The target is CymR, a bacterial helix-turn-helix transcriptional regulator. The site spans helices, strands and loops, mixing charged side chains with small residues and accessible backbone.

Target sequence: MLSNRSRYALRAMIHLARLPGGGPATIAEIAEAAAAPRKFLEAILLDLRRRNLLSSRRGRSGGYALAAPAEAISFADVIRALEGPLALAPCASRTAHGPCETCPDVETCPLQPVLRDGRDALAAVFEARTLLQAAANSSPIDPLGK

Starting antibody Fv: VH: QVQLQESGPGLVKPSETLSLTCTVSGFTEGLNLDHWVRQAPGKGLEWLGVINNYGKTFYNTPFTSRLTISVDTSKNQFSLKLSSVTAADTAVYYCARADFVALEHWGQGTLVTVSS VL: EIVLTQSPDFQSVTPKEKVTITCRASQSVVDNLHWYQQKPDQSPKLLIKHADELMSGIPSRFSGSGSGTDFTLTINSLEAEDAATYYCQQGLTAKSTFGQGTKLEIK

Structure prediction before any mutation:
């Protein structure tokens, strides 16, 4: 399931996507916009920088900016950076495939086909939604991000 | 530390598909944006498109019907296919990787000639 | 869709002189404007990123300035080795664009 860490990260990234050029913004500004505890957010922002989703900026304002155009960053990119592969269980993972604790053999697991289909549906949604779309949308999102 | 190298045929017949591969060496972690840029003889740089390491692409508008960029992260490669080529597609083709949004790392470039 | 227009297209210059190249964007790119040098038969080389950040190993005679739509690359005391073509590039949008280039030659 989507962690609090990922939810704060998405709020932070969407805030930056609303700024001209994707930032920069100070840590204090980002924490306020994300409604996140400052120290918890600092760790999240560092992880996002390590994954090339943010750049740290020095000088005048300092802080963080998007490391890529907001339209090139999906929700899935942010979630993968913090949670790893988008999988419901190890046996359903496309990138870290393996047996789950309750299933002794991945190839004969009766759950695996269903969990894989569920994972694929979830990934399709998150991969299709960009930070640019989320930043621009103050109304209900139109179908399929059109 | 990051190094890029283009490979592929240097000669392509008109109406066929130009196919190039860029191999990236050096450690890479997180989101990567990889670009194709070309330069016709005596002309300026022409941006073709970009792909991230999860397959999301953006193409220069005139090329949307002919251009395909793909990525194979298991091989640290990304590739270009340009269909229905003409003599106008003769150029040096470069691959490049953005550090943030600037194109910091470039391959050496490979000349592709479209000729009968 | 963001068009970058460089000026001049070509300039013949005397060594030791100050050279100024401009890049104008059709809409604001904030500071997401980058400068490249390309010598004959070589790959482009990033000189300056984000309008004014000089890359490591680039001589201090190179500098950049500007924001929004108007940007300038300056070579304060031209060296013979600076004879090259210079390009600006915007990375604000995923569809990146280059300026048409400015060729500098030594008189």
């Amino acid at each position: 399931m989507l962690s609090n860490r990922s939810r704060y990260a998405l709020r932070a990234m969407i805030h930056l996507a609303r700024l001209p050029g994707g930032g920069p913004a100070t840590i204090a500004e980002i924490a306020e916009a994300a409604a996140a505890p400052r120290k918890f957010l600092e760790a999240i922002l560092l992880d996002l920088r390590r994954r090339n989703l943010l750049s740290s900026r020095r000088g005048r304002s300092g802080g963080y900016a998007l490391a890529a155009p907001a339209e090139a960053i999906s929700f899935a990119d942010v979630i993968r950076a913090l949670e790893g592969p988008l999988a419901l269980a190890p046996c359903a993972s496309r990138t870290a495939h393996g047996p789950c604790e309750t299933c002794p053999d991945v190839e004969t697991c009766p759950l695996q086909p269903v969990l894989r289909d569920g994972r694929d549906a979830l990934a399709a949604v998150f991969e299709a939604r960009t930070l640019l779309q989320a930043a621009a949308n103050s109304s209900p999102i139109d179908p399929l991000g059109k | 530390q990051v190094q890029l190298q283009e490979s592929g045929p240097g000669l392509v017949k008109p109406s066929e598909t130009l196919s190039l591969t860029c191999t990236v060496s050096g450690f890479t972690e997180g989101l990567n944006l990889d670009h194709w840029v070309r330069q016709a003889p005596g002309k300026g740089l022409e941006w073709l498109g970009v792909i991230n390491n999860y397959g999301k692409t953006f193409y220069n508008t005139p090329f949307t019907s002919r251009l395909t960029i793909s990525v194979d992260t298991s091989k640290n490669q990304f590739s270009l296919k340009l269909s229905s080529v003409t003599a106008a597609d003769t150029a040096v083709y470069y691959c490049a990787r953005a550090d943030f949004v600037a194109l910091e790392h470039w391959g050496q470039g490979t000349l592709v000639t479209v000729s009968s | 869709e963001i068009v970058l227009t460089q000026s001049p297209d070509f300039q013949s210059v005397t060594p030791k002189e100050k050279v100024t190249i401009t890049c104008r964007a059709s809409q604001s790119v904030v500071d997401n404007l980058h400068w490249y040098q390309q010598k004959p038969d070589q790959s482009p080389k990033l000189l300056i990123k984000h309008a004014d950040e000089l890359m490591s190993g680039i001589p201090s005679r190179f500098s950049g300035s500007g924001s929004g739509t108007d940007f300038t690359l300056t070579i304060n005391s031209l060296e013979a080795e600076d004879a090259a073509t210079y390009y600006c590039q915007q990375g604000l949008t995923a569809k990146s664009t280059f300026g048409q280039g400015t060729k500098l030659e030594i008189k």

Antibody residues are marked HC (heavy chain) or LC (light chain), unmarked residues belong to CymR, and numbering is sequential along each chain. Each design is compared with the parent, the best design so far. All structures and binding changes are computed, without confirmation by measurement.

## Design 1

HC G30 in CDR-H1 only brushes R51, while LC V30 in CDR-L1 rests against P20 and G21. What happens with HC G30I and LC V30A?

Prediction: The modelled interaction gets much weaker. No reliable bound structure emerges, so crowding by isoleucine and lost packing from alanine are only possible explanations.

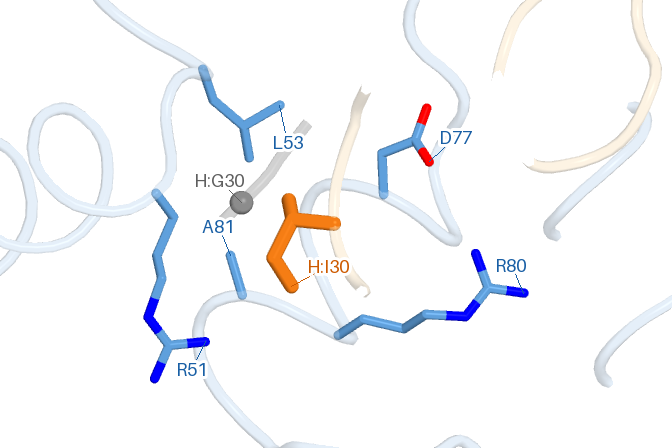
HC G30I near R51, L53 and D77, with the old side chain gray, the new one orange and target residues blue. Only one of the repeated predictions is pictured each time, with dashes for its possible hydrogen bonds; the text counts only contacts that most of the models share.

## Design 2

HC G30 lightly touches R51, as LC H50 in CDR-L2 does R57. How do HC G30Y and LC H50E fare?

Prediction: The pair is predicted to diminish binding. The tyrosine lies against R51 and N52, the glutamate forms a salt bridge with R57, and HC Y54 meets D77. However, HC E29 loses its backbone hydrogen bond to N52, suggesting that disturbing CDR-H1 outweighs the added contacts.

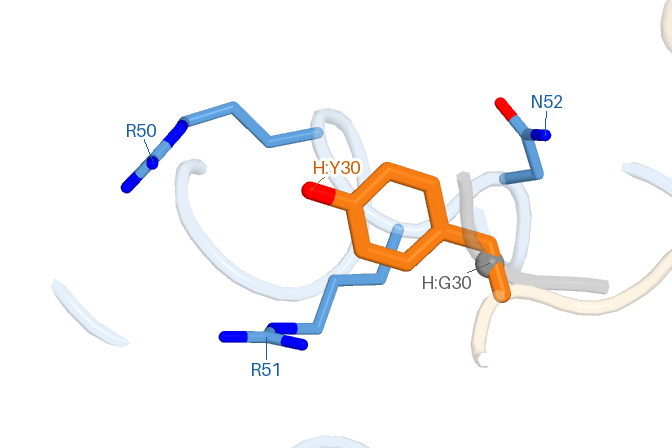
HC G30Y beside target R50, R51 and N52.

## Design 3

In CDR-H1, HC E29 forms a salt bridge with R51, while HC L31 pairs backbones with R51 and packs against L53. Both backbones hydrogen-bond to N52. What follows from HC E29T and HC L31N?

Prediction: A large predicted loss, with no dependable pose. Removing a charge and a hydrophobic side chain together may unseat the loop.

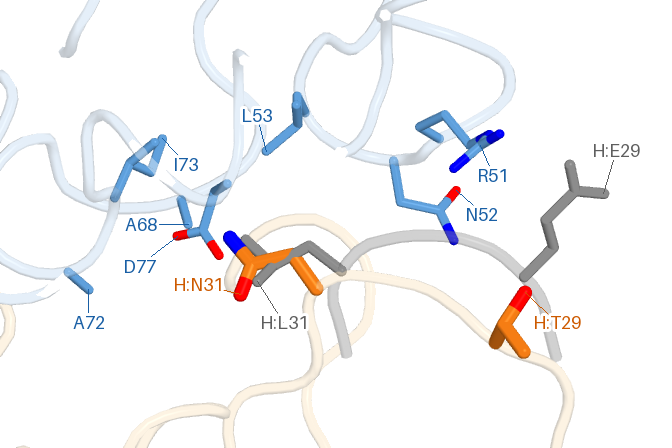
HC E29T and HC L31N with target R51, N52 and L53.

## Design 4

HC G30 skims R51, and HC L31 engages R51, N52 and L53. What do HC G30W and HC L31I do?

Prediction: Computed binding falls sharply, and the antibody cannot be placed with confidence. A bulky ring beside a beta-branched residue may distort the backbone that meets CymR.

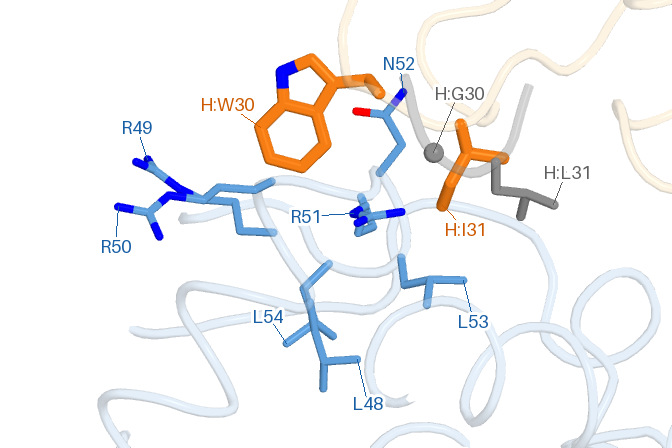
HC G30W and HC L31I laid onto the parent's pose, near target R51, N52 and L53.

## Design 5

HC N52 in CDR-H2 grazes A72 and D77, and LC H50 grazes R57. Where do HC N52W and LC H50E lead?

Prediction: The modelled interaction becomes far weaker, leaving no trustworthy pose. Since Design 2 keeps a pose with LC H50E, the tryptophan's bulk is the likelier cause, though it is not tested alone.

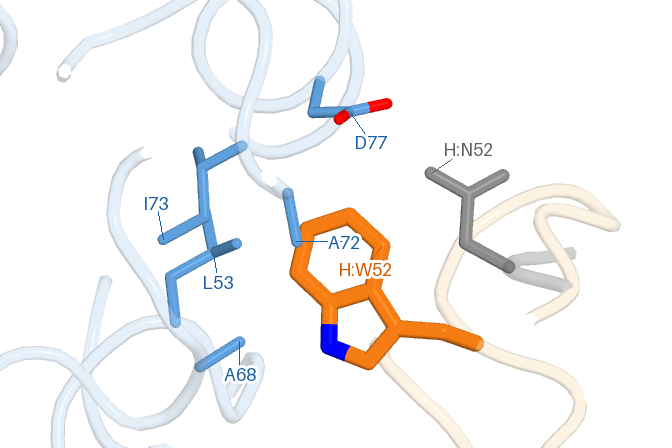
HC N52W near target A72, I73 and D77.

## Design 6

HC L31 lays its side chain against L53 while its backbone bonds to R51 and N52. What does HC L31T do alone?

Prediction: This mutation is predicted to diminish binding greatly, and the bound arrangement becomes uncertain. Threonine offers the same backbone groups, so leucine's longer, nonpolar side chain probably helps hold them in place.

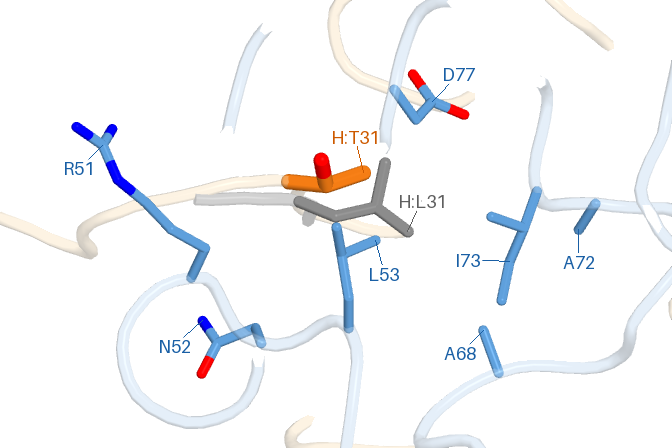
HC L31T with target R51, N52 and L53.

## Design 7

HC E29 pairs with the charge of R51, and HC L31 leans on L53. What if HC E29Q accompanies HC L31T?

Prediction: Again there is a large predicted loss without a reliable pose. HC L31T does that much alone, so we learn little about the glutamine.

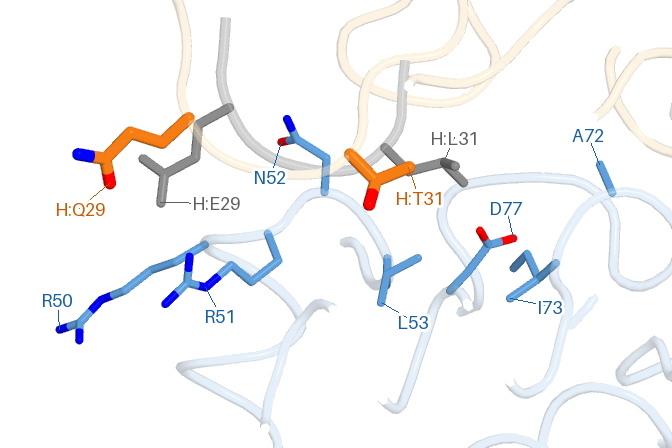
HC E29Q and HC L31T near target R50, R51 and L53.

## Design 8

HC K56 in CDR-H2 has only glancing contact with E71, E127 and T130. HC F100 in CDR-H3 rests on S55 and A67. What comes of HC K56R and HC F100E?

Prediction: The modelled interaction gets stronger, and this design becomes the parent. HC R56 packs against A72 and hydrogen-bonds to the E127 backbone. HC E100 stays against S55 and forms a salt bridge with R49. Either new polar contact could explain the change.

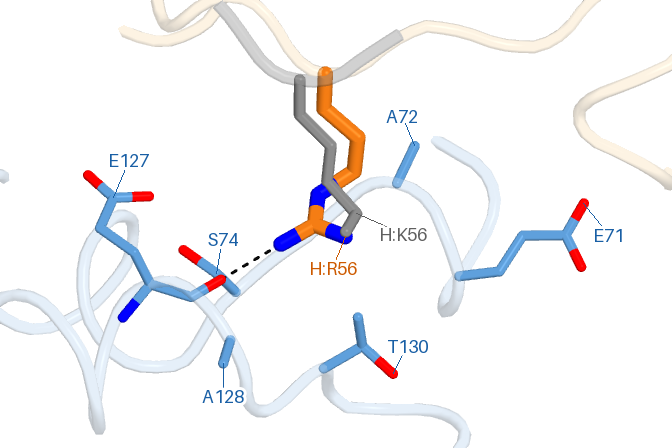
HC K56R beside target E71, A72 and E127.

## Design 9

HC R56 now contacts A72 and the E127 backbone. What happens when HC R56K restores the lysine?

Prediction: Computed binding is essentially unchanged, and the parent keeps its arginine. Lysine merely brushes E71 and T130, so the arginine's contacts appear dispensable. This points to HC F100E as the main source of the preceding predicted gain.

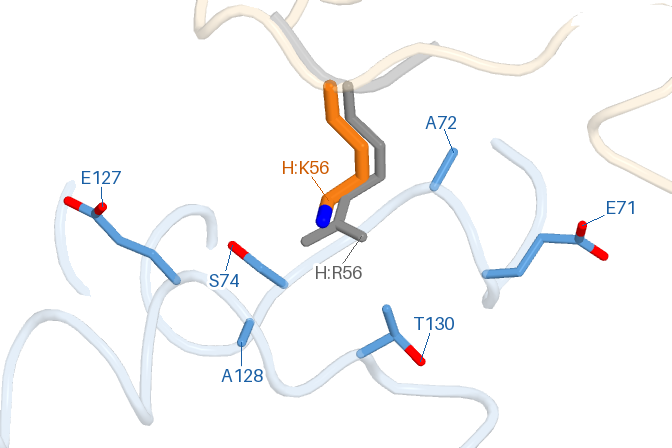
HC R56K with target E71, A72, E127 and T130.

## Design 10

HC V101 in CDR-H3 sits against A68. How does the interface respond to HC V101R?

Prediction: The mutation is predicted to boost binding and is carried forward. Arginine retains the A68 packing and hydrogen-bonds to the backbones of G21, L66 and A68, while its own backbone pairs with that of A67. A long side chain tipped with hydrogen-bond donors probably suits this cluster of carbonyls.

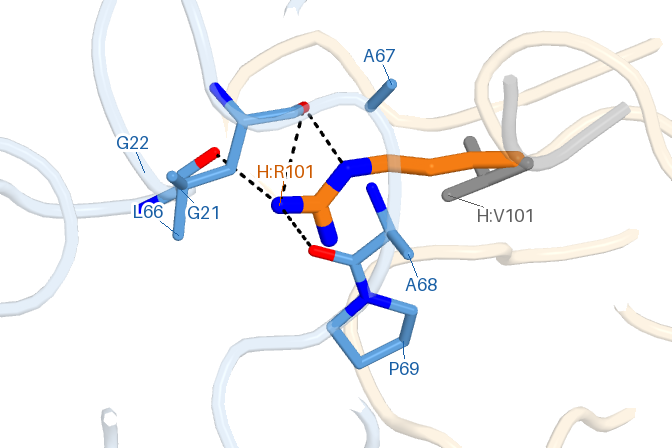
HC V101R among target G21, L66, A67 and A68.

## Design 11

HC G30 now skims R51 and N52, and LC V30 lies against P20 and G21. What is the effect of HC G30W with LC V30Y?

Prediction: A large predicted loss. Each ring packs against the same neighbours as the residue it replaces. The contacts do not explain the result, although the bulk may strain the loops.

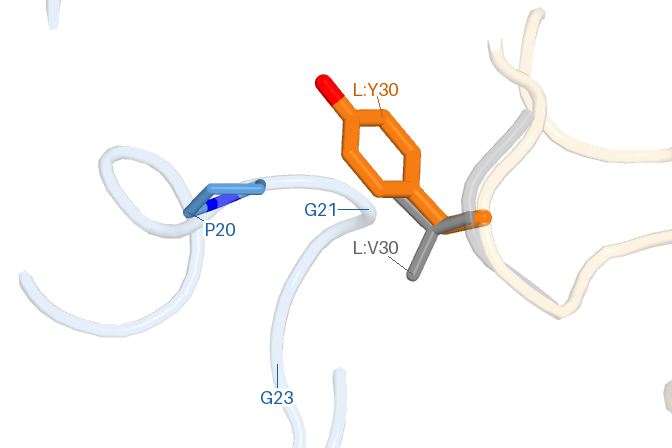
LC V30Y beside target P20, G21 and G23.

## Design 12

HC Y54 in CDR-H2 rests on R80, and HC R101 bonds to the backbones of G21, L66 and A68. How do HC Y54D and HC R101W compare?

Prediction: The modelled interaction gets weaker. The aspartate gains a salt bridge with R80 and a hydrogen bond to S74, but lies near the like charges of D77 and E127. Tryptophan covers L66 through P69 yet loses the bonds to G21 and A68, and HC R56 no longer packs against A72. Repulsion, lost hydrogen bonds or both may be responsible.

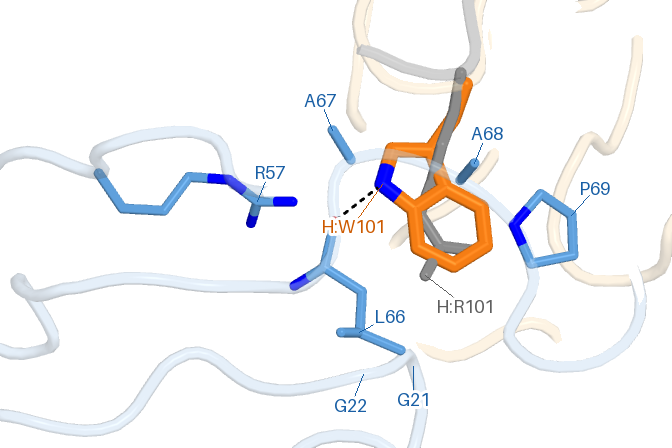
HC R101W near target G21 and L66 through P69.

## Design 13

HC G30 hardly meets R51 and N52, whereas HC R101 bonds to the target backbone around A68. What results from HC G30I and HC R101E?

Prediction: Together they are predicted to diminish binding severely. Isoleucine lies against R51 and N52. Glutamate contacts A67, A68 and P69 without arginine's hydrogen bonds. Its carboxylate cannot donate to carbonyls, which plausibly contributes, but replacing the glycine may matter too.

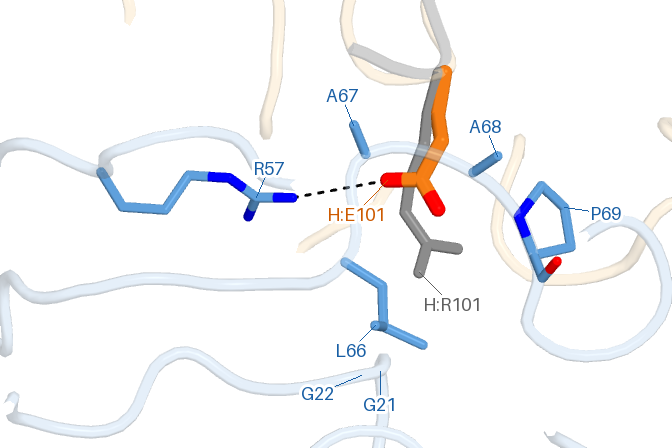
HC R101E with target A67, A68 and P69.

## Design 14

In CDR-L3, LC G91 grazes P69, and LC T93 grazes P69 and E71. What do LC G91S and LC T93R bring?

Prediction: Modelled binding holds about level, so the parent stays. Both new residues remain marginal contacts, and arginine forms no salt bridge with E71. A new hydrogen bond from LC N32 to the G21 backbone apparently adds little.

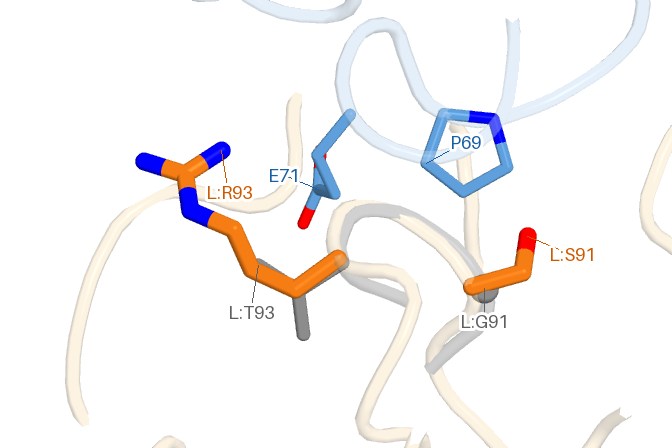
LC G91S and LC T93R near target P69 and E71.

## Design 15

In this parent, HC N52 hydrogen-bonds to the A72 backbone, while HC D99 in CDR-H3 has no consistent target contact. What about HC N52T with HC D99K?

Prediction: A predicted gain, and both mutations enter the parent. Threonine gives up the hydrogen bond and only brushes A72, while lysine makes no lasting contact with CymR. The contacts offer no explanation. Loop shape or overall charge might, but neither mutation can be credited alone.

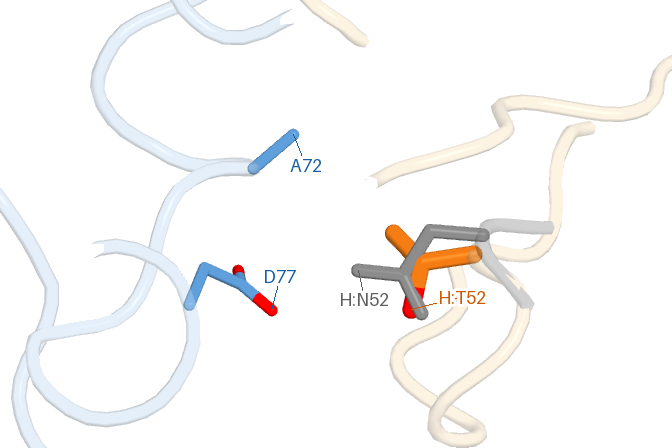
HC N52T beside target A72 and D77.

## Design 16

HC T52 lightly touches A72, and LC D31 in CDR-L1 forms a salt bridge with R57. How do HC T52Y and LC D31I fare?

Prediction: The modelled interaction gets much weaker. Tyrosine packs against A72 and isoleucine against R57. LC D52 takes over the salt bridge, while LC H50 loses its packing with R57. The substitute bridge may be inadequate, or the tyrosine too large.

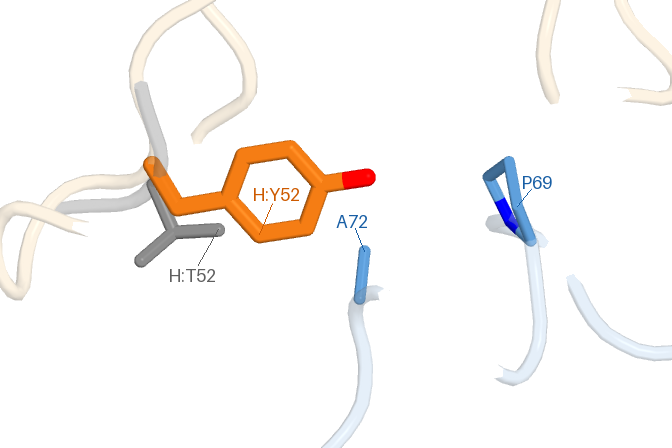
HC T52Y with target P69 and A72.

## Design 17

HC E29 holds R51 by a salt bridge and N52 through its backbone, while HC T52 just reaches A72. What follows from HC E29Q and HC T52F?

Prediction: Computed binding drops steeply. Glutamine stays against R51 but loses the bridge and the N52 bond. Phenylalanine settles on A72, which HC R56 and HC F58 no longer pack against, and HC R56 shifts its hydrogen bond from the E127 backbone to that of A128. Lost charge pairing and crowding in CDR-H2 could both contribute.

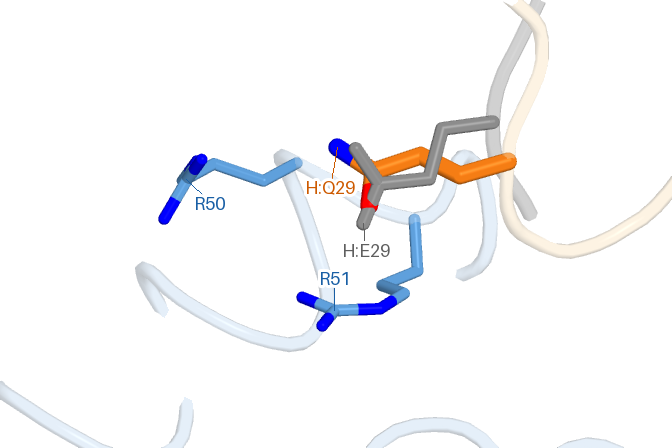
HC E29Q beside target R50 and R51.

## What CymR wants from a binder

Design 15 is the best overall, with a large predicted gain over the start. It carries HC N52T, HC K56R, HC D99K, HC F100E and HC V101R.

Final sequence: VH: QVQLQESGPGLVKPSETLSLTCTVSGFTEGLNLDHWVRQAPGKGLEWLGVITNYGRTFYNTPFTSRLTISVDTSKNQFSLKLSSVTAADTAVYYCARAKERALEHWGQGTLVTVSS VL: EIVLTQSPDFQSVTPKEKVTITCRASQSVVDNLHWYQQKPDQSPKLLIKHADELMSGIPSRFSGSGSGTDFTLTINSLEAEDAATYYCQQGLTAKSTFGQGTKLEIK

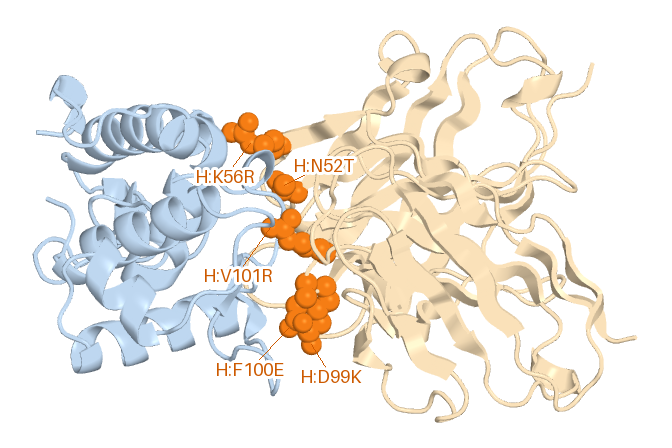
The final complex, with CymR pale blue, the antibody pale orange and side chains that differ from the start as orange spheres.

The predictions most clearly favor leucine at HC 31, against L53, and arginine at HC 101, donating hydrogen bonds to the target backbone. They also favor glutamate over phenylalanine at HC 100, although its R49 salt bridge is absent from the final model. Arginine and lysine serve about equally at HC 56.

Less certainly, because the mutations come in pairs, they favor acids at HC 29 and LC 31, facing R51 and R57, along with glycine at HC 30, tyrosine at HC 54, valine at LC 30, and HC T52 combined with HC K99.

They argue against short polar residues at HC 31, bulk at HC 30, aromatic rings at HC 52, and acids at HC 54 or HC 101. On this surface, the predictions favor preserving the backbone hydrogen bonds around R51 and A68 over adding contact with larger hydrophobic side chains.